Engineer: The target is a terminase gpP N-terminus-related DNA-binding protein from Bacillaceae, with this sequence: MTHSRQHEIETLLTAMKTTKDKRMYERYQAIYFYLQGYSKKEITTMIGRSEKTIYNYVNAYEEKGLDGLTMGQSPGAPRKLTPEQEQDL

The starting minibinder is: MVAEMERAMERLVAEARNIGDSAAEIADLMRRIEALLREVSAEARRLENDNSPQGKQDKFMLGLIGGLLQGSYNLLEAKLDEVRRAAAQ

Modelled complex:
Amino acid sequence: MTHSRQHEIETLLTAMKTTKDKRMYERYQAIYFYLQGYSKKEITTMIGRSEKTIYNYVNAYEEKGLDGLTMGQSPGAPRKLTPEQEQDL
Amino acid sequence: MVAEMERAMERLVAEARNIGDSAAEIADLMRRIEALLREVSAEARRLENDNSPQGKQDKFMLGLIGGLLQGSYNLLEAKLDEVRRAAAQ
């Protein structure tokens, strides 16, 4: 898995070069380590954020790629599934 | 210079991901990360008054490189403590 994600790492490093928002640095750092194959628990130790925060960064990336990271929204926004959303599971 | 530091950082982060349970090897990798952190800091100081677009981008990238190195260092420090505790039991 992680060895095949080299292109994503290169794309991420390019995005890091174009951003100046400190909140984005942490998100990019989390994803950089994730793409290297670190577990979410390990990333918690590396960055010093909660596991919930790290899970939210990774989930946003896996769902929307880099666009999921660039919104400026805080991790941990509540999610409520409507009956219509249940069919996607 | 910054591109070379970026590649060196990438190698050290990958080595940290693949490190085994040898305390000596973990400590050696930590020392190599510290050495690169010192080089990153020295380069940032050389660029302190370089306000060109390239100088500003280089200082920004040096900050990102330093943060990723620090994350790997934090994880290795925790791992070294675990290995030493296991050896003491």

Analyst: All structures and binding changes here are computed predictions, not laboratory measurements.

Engineer: With threonine in place of the binder's Asn74 and methionine in place of Leu75, is the mutant predicted to bind more tightly?

Analyst: No, predicted binding is essentially unchanged. On the binder's third helix, Asn74 hydrogen-bonds to the backbone of target Met46, while Leu75 rests against target Tyr38, Glu42, Thr45 and Met46. Thr74 only grazes Thr45, and Met75 keeps just Met46. Elsewhere, binder Phe60 gains a backbone hydrogen bond and binder Val13 loses one. The contacts don't explain why the thinner packing is tolerated. The starting design remains the running best.

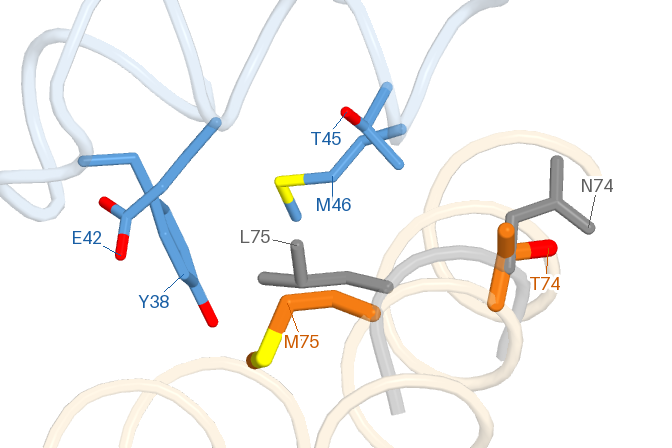
Threonine at 74 and methionine at 75 beside target Tyr38, Glu42, Thr45 and Met46, with old side chains gray, new ones orange and target residues blue. Dashes in these pictures mark polar contacts in a single prediction; the text follows the consensus of the predictions, so the two can differ.

Engineer: Is modelled binding diminished with tyrosine in place of Gln57?

Analyst: No, it holds about level. Gln57, on the third helix, lies against target Lys17 and hydrogen-bonds to its backbone, whereas tyrosine finds no lasting partner. The pose shifts, loosening the first helix's contacts but bringing binder Leu64 onto target Tyr32. Glutamine seems dispensable, though the running best keeps it.

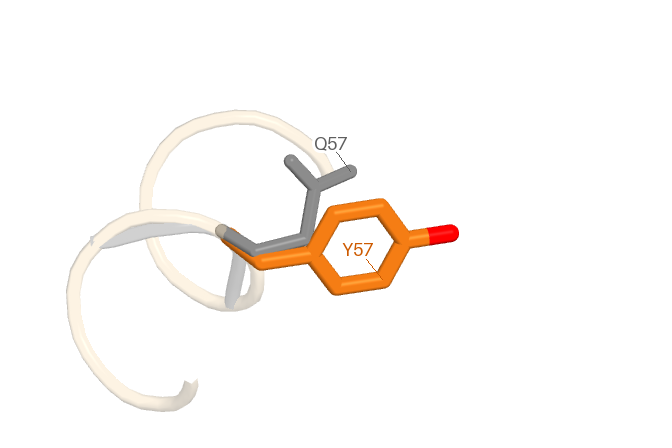
Tyrosine in place of Gln57, with the old binder laid onto the new pose and no target residue near enough to draw.

Engineer: Up, down or flat: what does leucine in place of Met61 do to predicted binding?

Analyst: Flat. Either hydrophobic side chain leans on target Lys17 from the third helix, so they appear interchangeable here. Met61 stays.

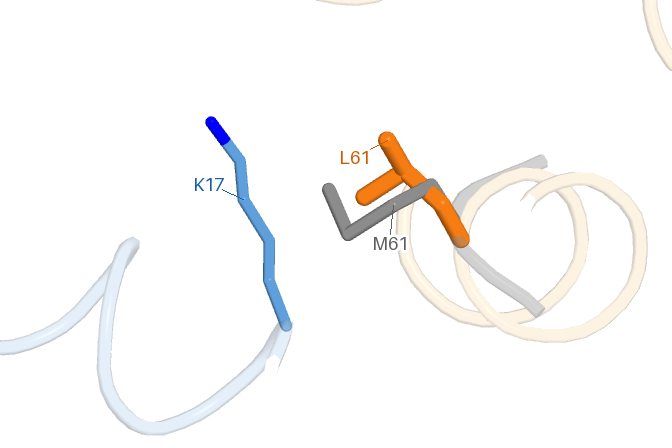
Leucine in place of Met61, beside target Lys17.

Engineer: Is tryptophan in place of Phe60 expected to raise, lower or preserve binding?

Analyst: The prediction is that it raises it. From the third helix, Phe60 touches target Thr19, Lys20 and Tyr25. Tryptophan gives up Thr19 but adds Lys17, Asp21 and Lys22, plus a hydrogen bond to the backbone of target Met16. In this pose its broader ring and its NH donor, which phenylalanine lacks, probably both help. This mutant becomes the running best.

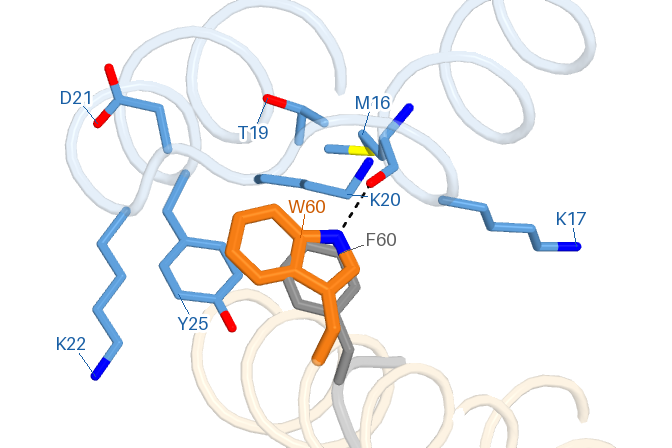
Tryptophan in place of Phe60, with target Met16, Lys17, Thr19 to Lys22 and Tyr25.

Engineer: Do glutamine in place of Glu6, leucine in place of Ala16 and phenylalanine in place of Leu68 compromise predicted binding?

Analyst: Yes, they compromise it. On the first helix, Gln6 loses glutamate's salt bridge to target Lys17, while Leu16 presses on target Tyr38, which alanine only brushes. On the third, Phe68 keeps leucine's contacts with target Gln29, Tyr32 and Phe33 and adds Met16. The lost charge pair may outweigh the added packing, but the three mutations can't be separated. None is kept.

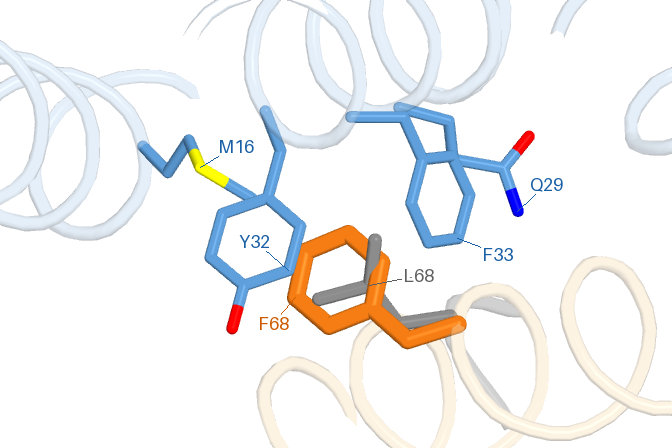
Phenylalanine in place of Leu68, with target Met16, Gln29, Tyr32 and Phe33.

Engineer: Briefly, what is the prediction for proline in place of the binder's Arg17, with phenylalanine in place of Trp60?

Analyst: Binding is severely impaired in the model. Arg17, on the first helix, hydrogen-bonds to the backbone of target Gln36 and Gly37 and makes a backbone hydrogen bond with Tyr38. Proline still touches Gly37 and Tyr38 but loses those bonds, and with no backbone NH it may also strain the helix. Phe60 retains only target Lys20. Both mutations could contribute, and both are dropped.

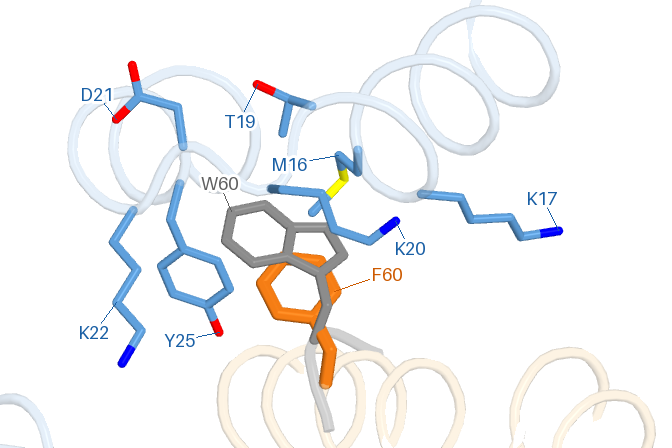
Phenylalanine in place of Trp60, with target Met16, Lys17, Thr19 to Lys22 and Tyr25.

Engineer: With tryptophan in place of Gln57 and glutamate in place of Trp60, is the mutant expected to bind more tightly than the running best?

Analyst: No, predicted binding is weaker. Trp57 lies against target Lys17 without glutamine's hydrogen bond. Glu60 makes no lasting contact despite the nearby target lysines, leaving the patch from Met16 to Tyr25 without its ring. Moving the tryptophan one helical turn seems not to replace that packing, so the running best stands.

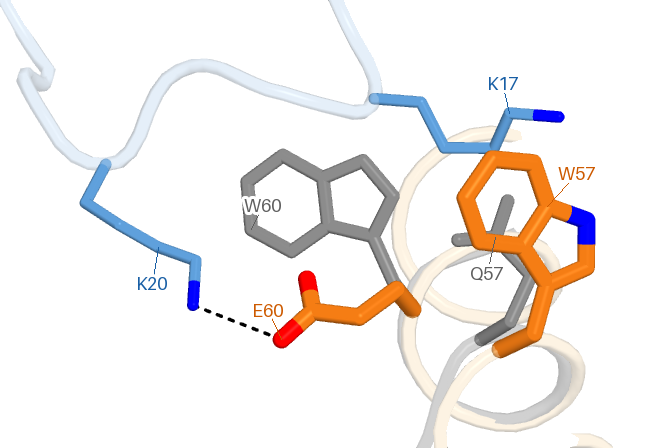
Tryptophan at 57 and glutamate at 60 near target Lys17 and Lys20, with the old binder laid onto the new pose.

Engineer: Is modelled binding diminished with lysine in place of Glu6 and alanine in place of Leu75?

Analyst: Yes, greatly, and the model can't place the binder reliably, so there are no new contacts to trust. Lysine would put a positive charge where glutamate pairs with target Lys17, and alanine would remove most of the side chain lying on target Tyr38 and Met46. Either might be responsible. The mutant is set aside.

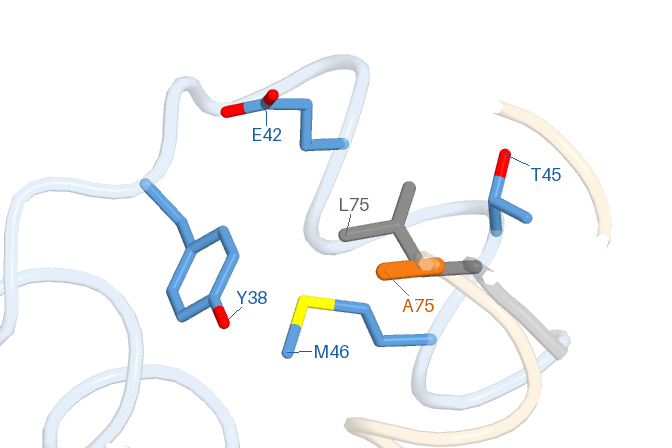
Alanine in place of Leu75, with target Tyr38, Glu42, Thr45 and Met46.

Engineer: Up, down or flat in the prediction: alanine in place of Glu6, lysine in place of Arg17 and serine in place of Lys59?

Analyst: Down. Ala6 loses the salt bridge to target Lys17. The binder's new lysine at 17 keeps its contacts with target Gly37 and Tyr38, but not arginine's hydrogen bonds to the Gln36 and Gly37 backbone, perhaps because it is shorter and has fewer donors. Position 59, on the third helix, has no regular partner either way. The lost polar contacts are plausible causes, and nothing carries forward.

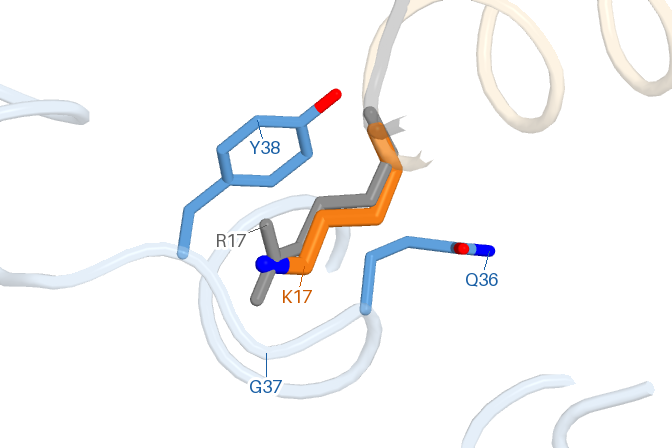
Lysine in place of binder Arg17, with target Gln36, Gly37 and Tyr38.

Engineer: Should alanine in place of Met9, with isoleucine in place of Leu64, raise, lower or preserve predicted binding?

Analyst: The pair lowers it. Ala9, on the first helix, loses methionine's faint contact with target Tyr32. Ile64, on the third, keeps target Met16 and Tyr25 and adds a backbone hydrogen bond with Tyr25, but binder Leu68 comes away from target Gln29. Isoleucine's branch near the backbone may suit this helix less well, though the contacts don't settle the cause. Met9 and Leu64 stay.

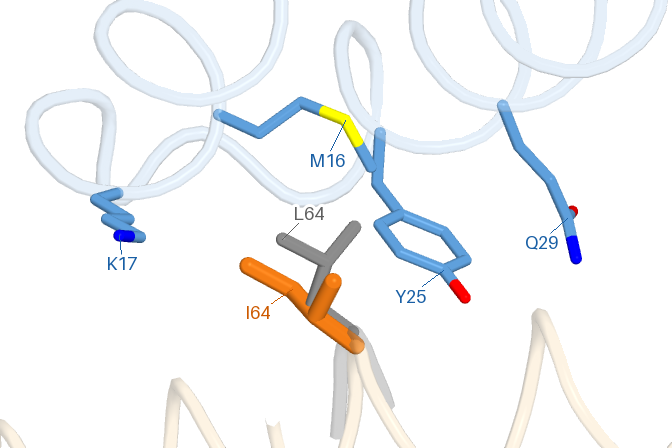
Isoleucine in place of Leu64, with target Met16, Lys17, Tyr25 and Gln29.

Engineer: Does tyrosine in place of Ala78 compromise modelled binding?

Analyst: No, it about matches the running best. Farther along the third helix, alanine just reaches target Thr45, and tyrosine settles against it. This looks like an edge of the interface, where a ring fits but earns little. Ala78 stays.

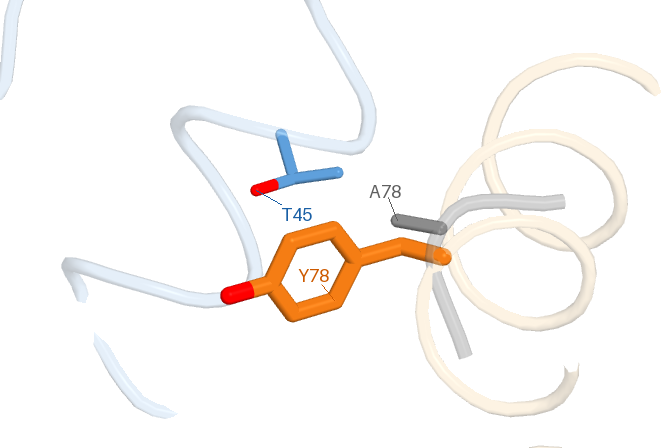
Tyrosine in place of Ala78, beside target Thr45.

Engineer: What is predicted for glutamine in place of Glu6, glutamate in place of Ala16 and glycine in place of Leu75?

Analyst: They impair binding in the model. Glu16 gains packing and a hydrogen bond with target Tyr38, while binder Arg17 loses its backbone bond there and picks up contact with target Gln36. Gln6 forms no salt bridge, and Gly75 only skims target Met46. Glycine removes leucine's packing and tends to loosen helices, so it is a suspect, though not an isolated one. The running best is unchanged.

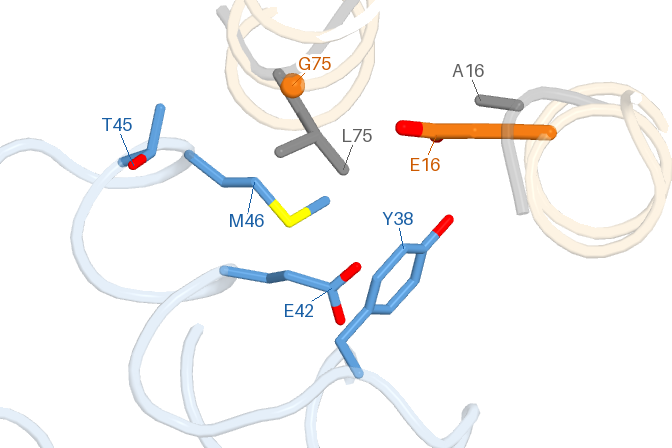
Glycine at 75 and glutamate at 16, with target Tyr38, Glu42, Thr45 and Met46.

Engineer: With only lysine in place of Leu75, is binding predicted to be tighter?

Analyst: No, it comes out weaker. Lysine still touches target Tyr38 and Met46 but loses Glu42 and Thr45, forming no salt bridge with that glutamate. Since the mutant with methionine here holds level on even less contact, the trouble may be placing a charge on a largely nonpolar patch. Leu75 stays.

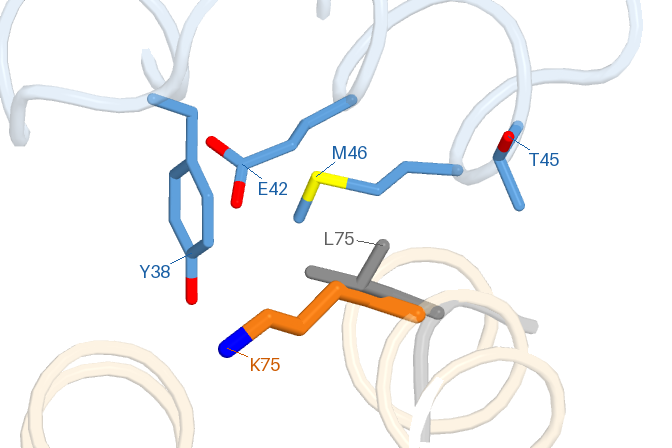
Lysine in place of Leu75, with target Tyr38, Glu42, Thr45 and Met46.

Engineer: Is predicted binding diminished with aspartate in place of Gln57 and glutamine in place of Leu68?

Analyst: No, it is greatly enhanced. Asp57 trades a hydrogen bond to the backbone of target Lys17 for a salt bridge with that lysine. Gln68 leaves target Gln29 and Tyr32, stays on Phe33 and hydrogen-bonds to Gln36. The pose shifts: binder Trp60 and Leu64 reach target Leu13, and Leu64 also meets Tyr32. Binder Glu6 loses its salt bridge, and binder Arg17 loses its packing on Gly37 and its backbone bond with Tyr38. The new polar pairings may seat the third helix better, but neither mutation can take the credit alone. Both enter the running best.

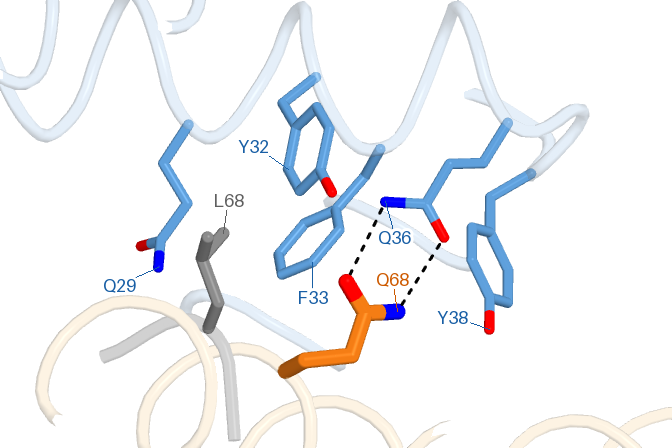
Glutamine in place of Leu68, with target Gln29, Tyr32, Phe33, Gln36 and Tyr38.

Engineer: Does modelled binding go up, go down or stay flat with glutamate in place of Lys56, phenylalanine in place of Trp60 and arginine in place of Glu77?

Analyst: Up. In the shifted pose, Trp60 lies on target Leu13 and Lys17; phenylalanine keeps both and adds Met16. Binder Asn74 also closes against target Met46. Positions 56 and 77, on the third helix, have no lasting target contact before or after, though their charges could act at a distance. The smaller ring may suit this pose better than the earlier one, but its share is uncertain. All three mutations carry forward.

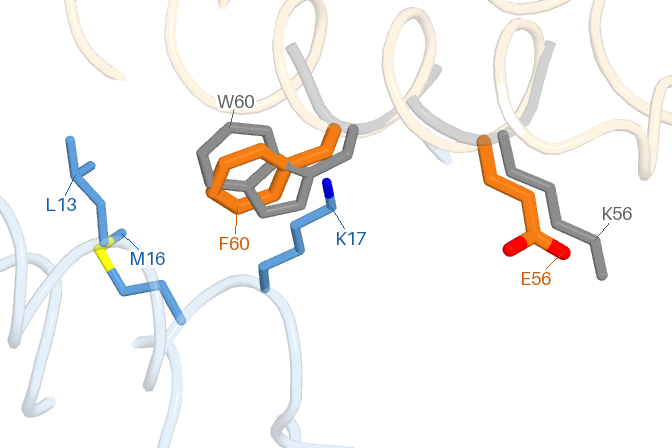
Phenylalanine at 60 and glutamate at 56, with target Leu13, Met16 and Lys17.

Engineer: Are tyrosine in place of Glu48 and isoleucine in place of Ala78 expected to raise, lower or preserve binding?

Analyst: They preserve it, by the prediction. Position 48, on the second helix, has no steady partner with either side chain, and Ile78 only brushes target Thr45, as alanine does. Binder Asn74 loses its packing on target Met46 at no evident cost. Neither mutation is kept.

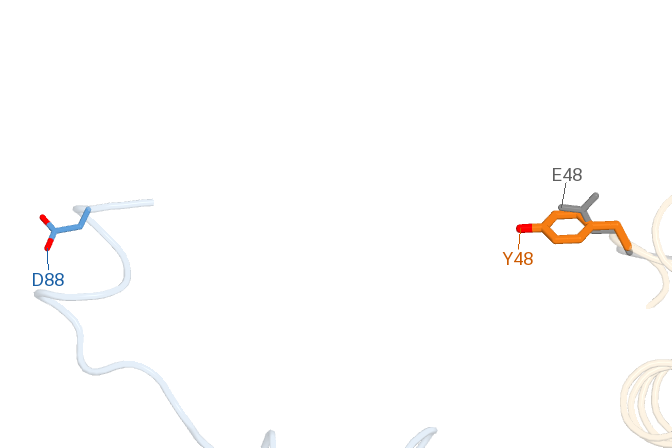
Tyrosine in place of Glu48, with target Asp88.

Engineer: Does glutamine in place of Phe60 compromise predicted binding relative to the running best?

Analyst: Yes, it does. Glutamine keeps target Lys17 but loses Leu13 and Met16, and binder Asp57 loses its salt bridge. A flexible polar side chain probably covers this hydrophobic spot poorly, which may also unsettle the neighbouring charge pair. Phe60 stays.

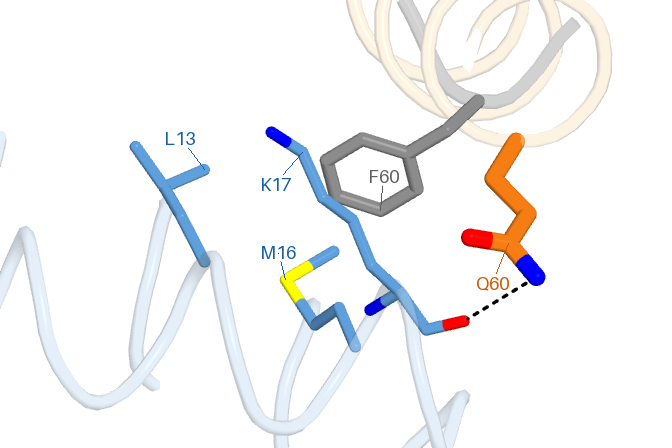
Glutamine in place of Phe60, with target Leu13, Met16 and Lys17.

Engineer: Briefly, what of isoleucine in place of Phe60 with proline in place of Ala78?

Analyst: They sharply impair predicted binding. Ile60 is hydrophobic, yet it also reaches only target Lys17. Pro78 grazes target Thr45 just as alanine does, but proline can kink a helix, and this one carries most of the interface. The blame can't be divided, and both are dropped.

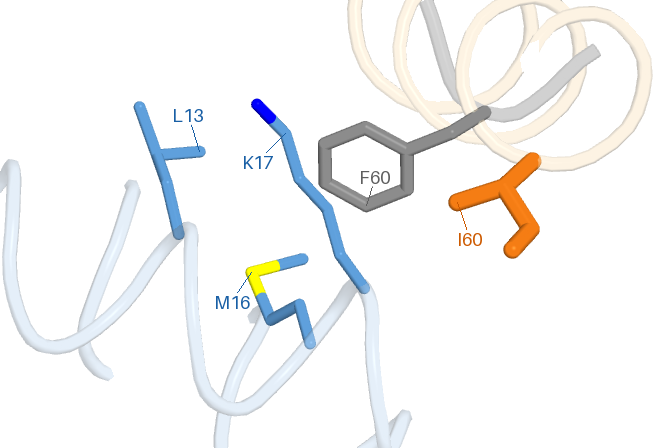
Isoleucine in place of Phe60, with target Leu13, Met16 and Lys17.

Engineer: With leucine in place of Phe60, is the mutant predicted to bind more tightly?

Analyst: No, modelled binding is weaker. Leucine likewise keeps target Lys17 and misses Leu13 and Met16, and a new hydrogen bond from binder Gln68 to target Tyr38 doesn't make up the difference. Hydrophobicity alone seems insufficient here without the reach of an aromatic ring. The running best keeps Phe60.

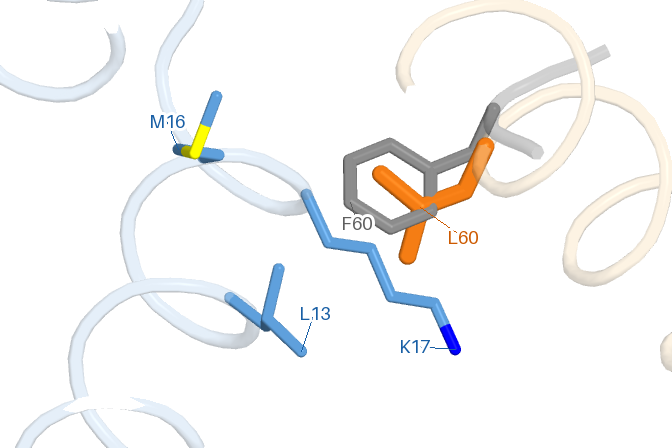
Leucine in place of Phe60, with target Leu13, Met16 and Lys17.

Engineer: Which design is best overall?

Analyst: The one with Glu56, Asp57, Gln68 and Arg77, and with position 60 back at its original phenylalanine. It is predicted to bind far better than the start, with a confidently modelled interface. Its sequence is: MVAEMERAMERLVAEARNIGDSAAEIADLMRRIEALLREVSAEARRLENDNSPQGEDDKFMLGLIGGQLQGSYNLLRAKLDEVRRAAAQ

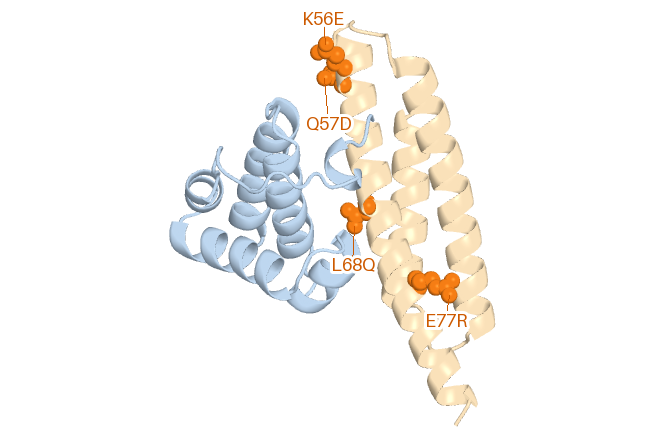
The whole final complex, with the target pale blue, the binder pale orange and side chains that differ from the start as orange spheres.

Engineer: What does this target want from a binder?

Analyst: The predictions favor a third helix that combines hydrophobic packing with well-placed polar partners. Position 60 needs an aromatic ring, here phenylalanine over target Leu13, Met16 and Lys17, with Leu64 alongside. Position 75 suits a sizeable nonpolar side chain, here leucine against target Tyr38, Glu42, Thr45 and Met46. The largest predicted gain comes jointly from Asp57, paired with target Lys17, and Gln68, bonded to target Gln36. Binder Arg17 and Asn74 add hydrogen bonds to the target's backbone, although a mutant lacking Asn74 holds level.

The predictions argue against nonaromatic residues at 60 and lysine at 75. Tiny residues at 75 and prolines in the contacting helices also look unfavorable, though they appear only alongside other mutations. So does removing the acid at 6 while it is the partner of target Lys17. Extra bulk at 48 or 78 brings no predicted gain.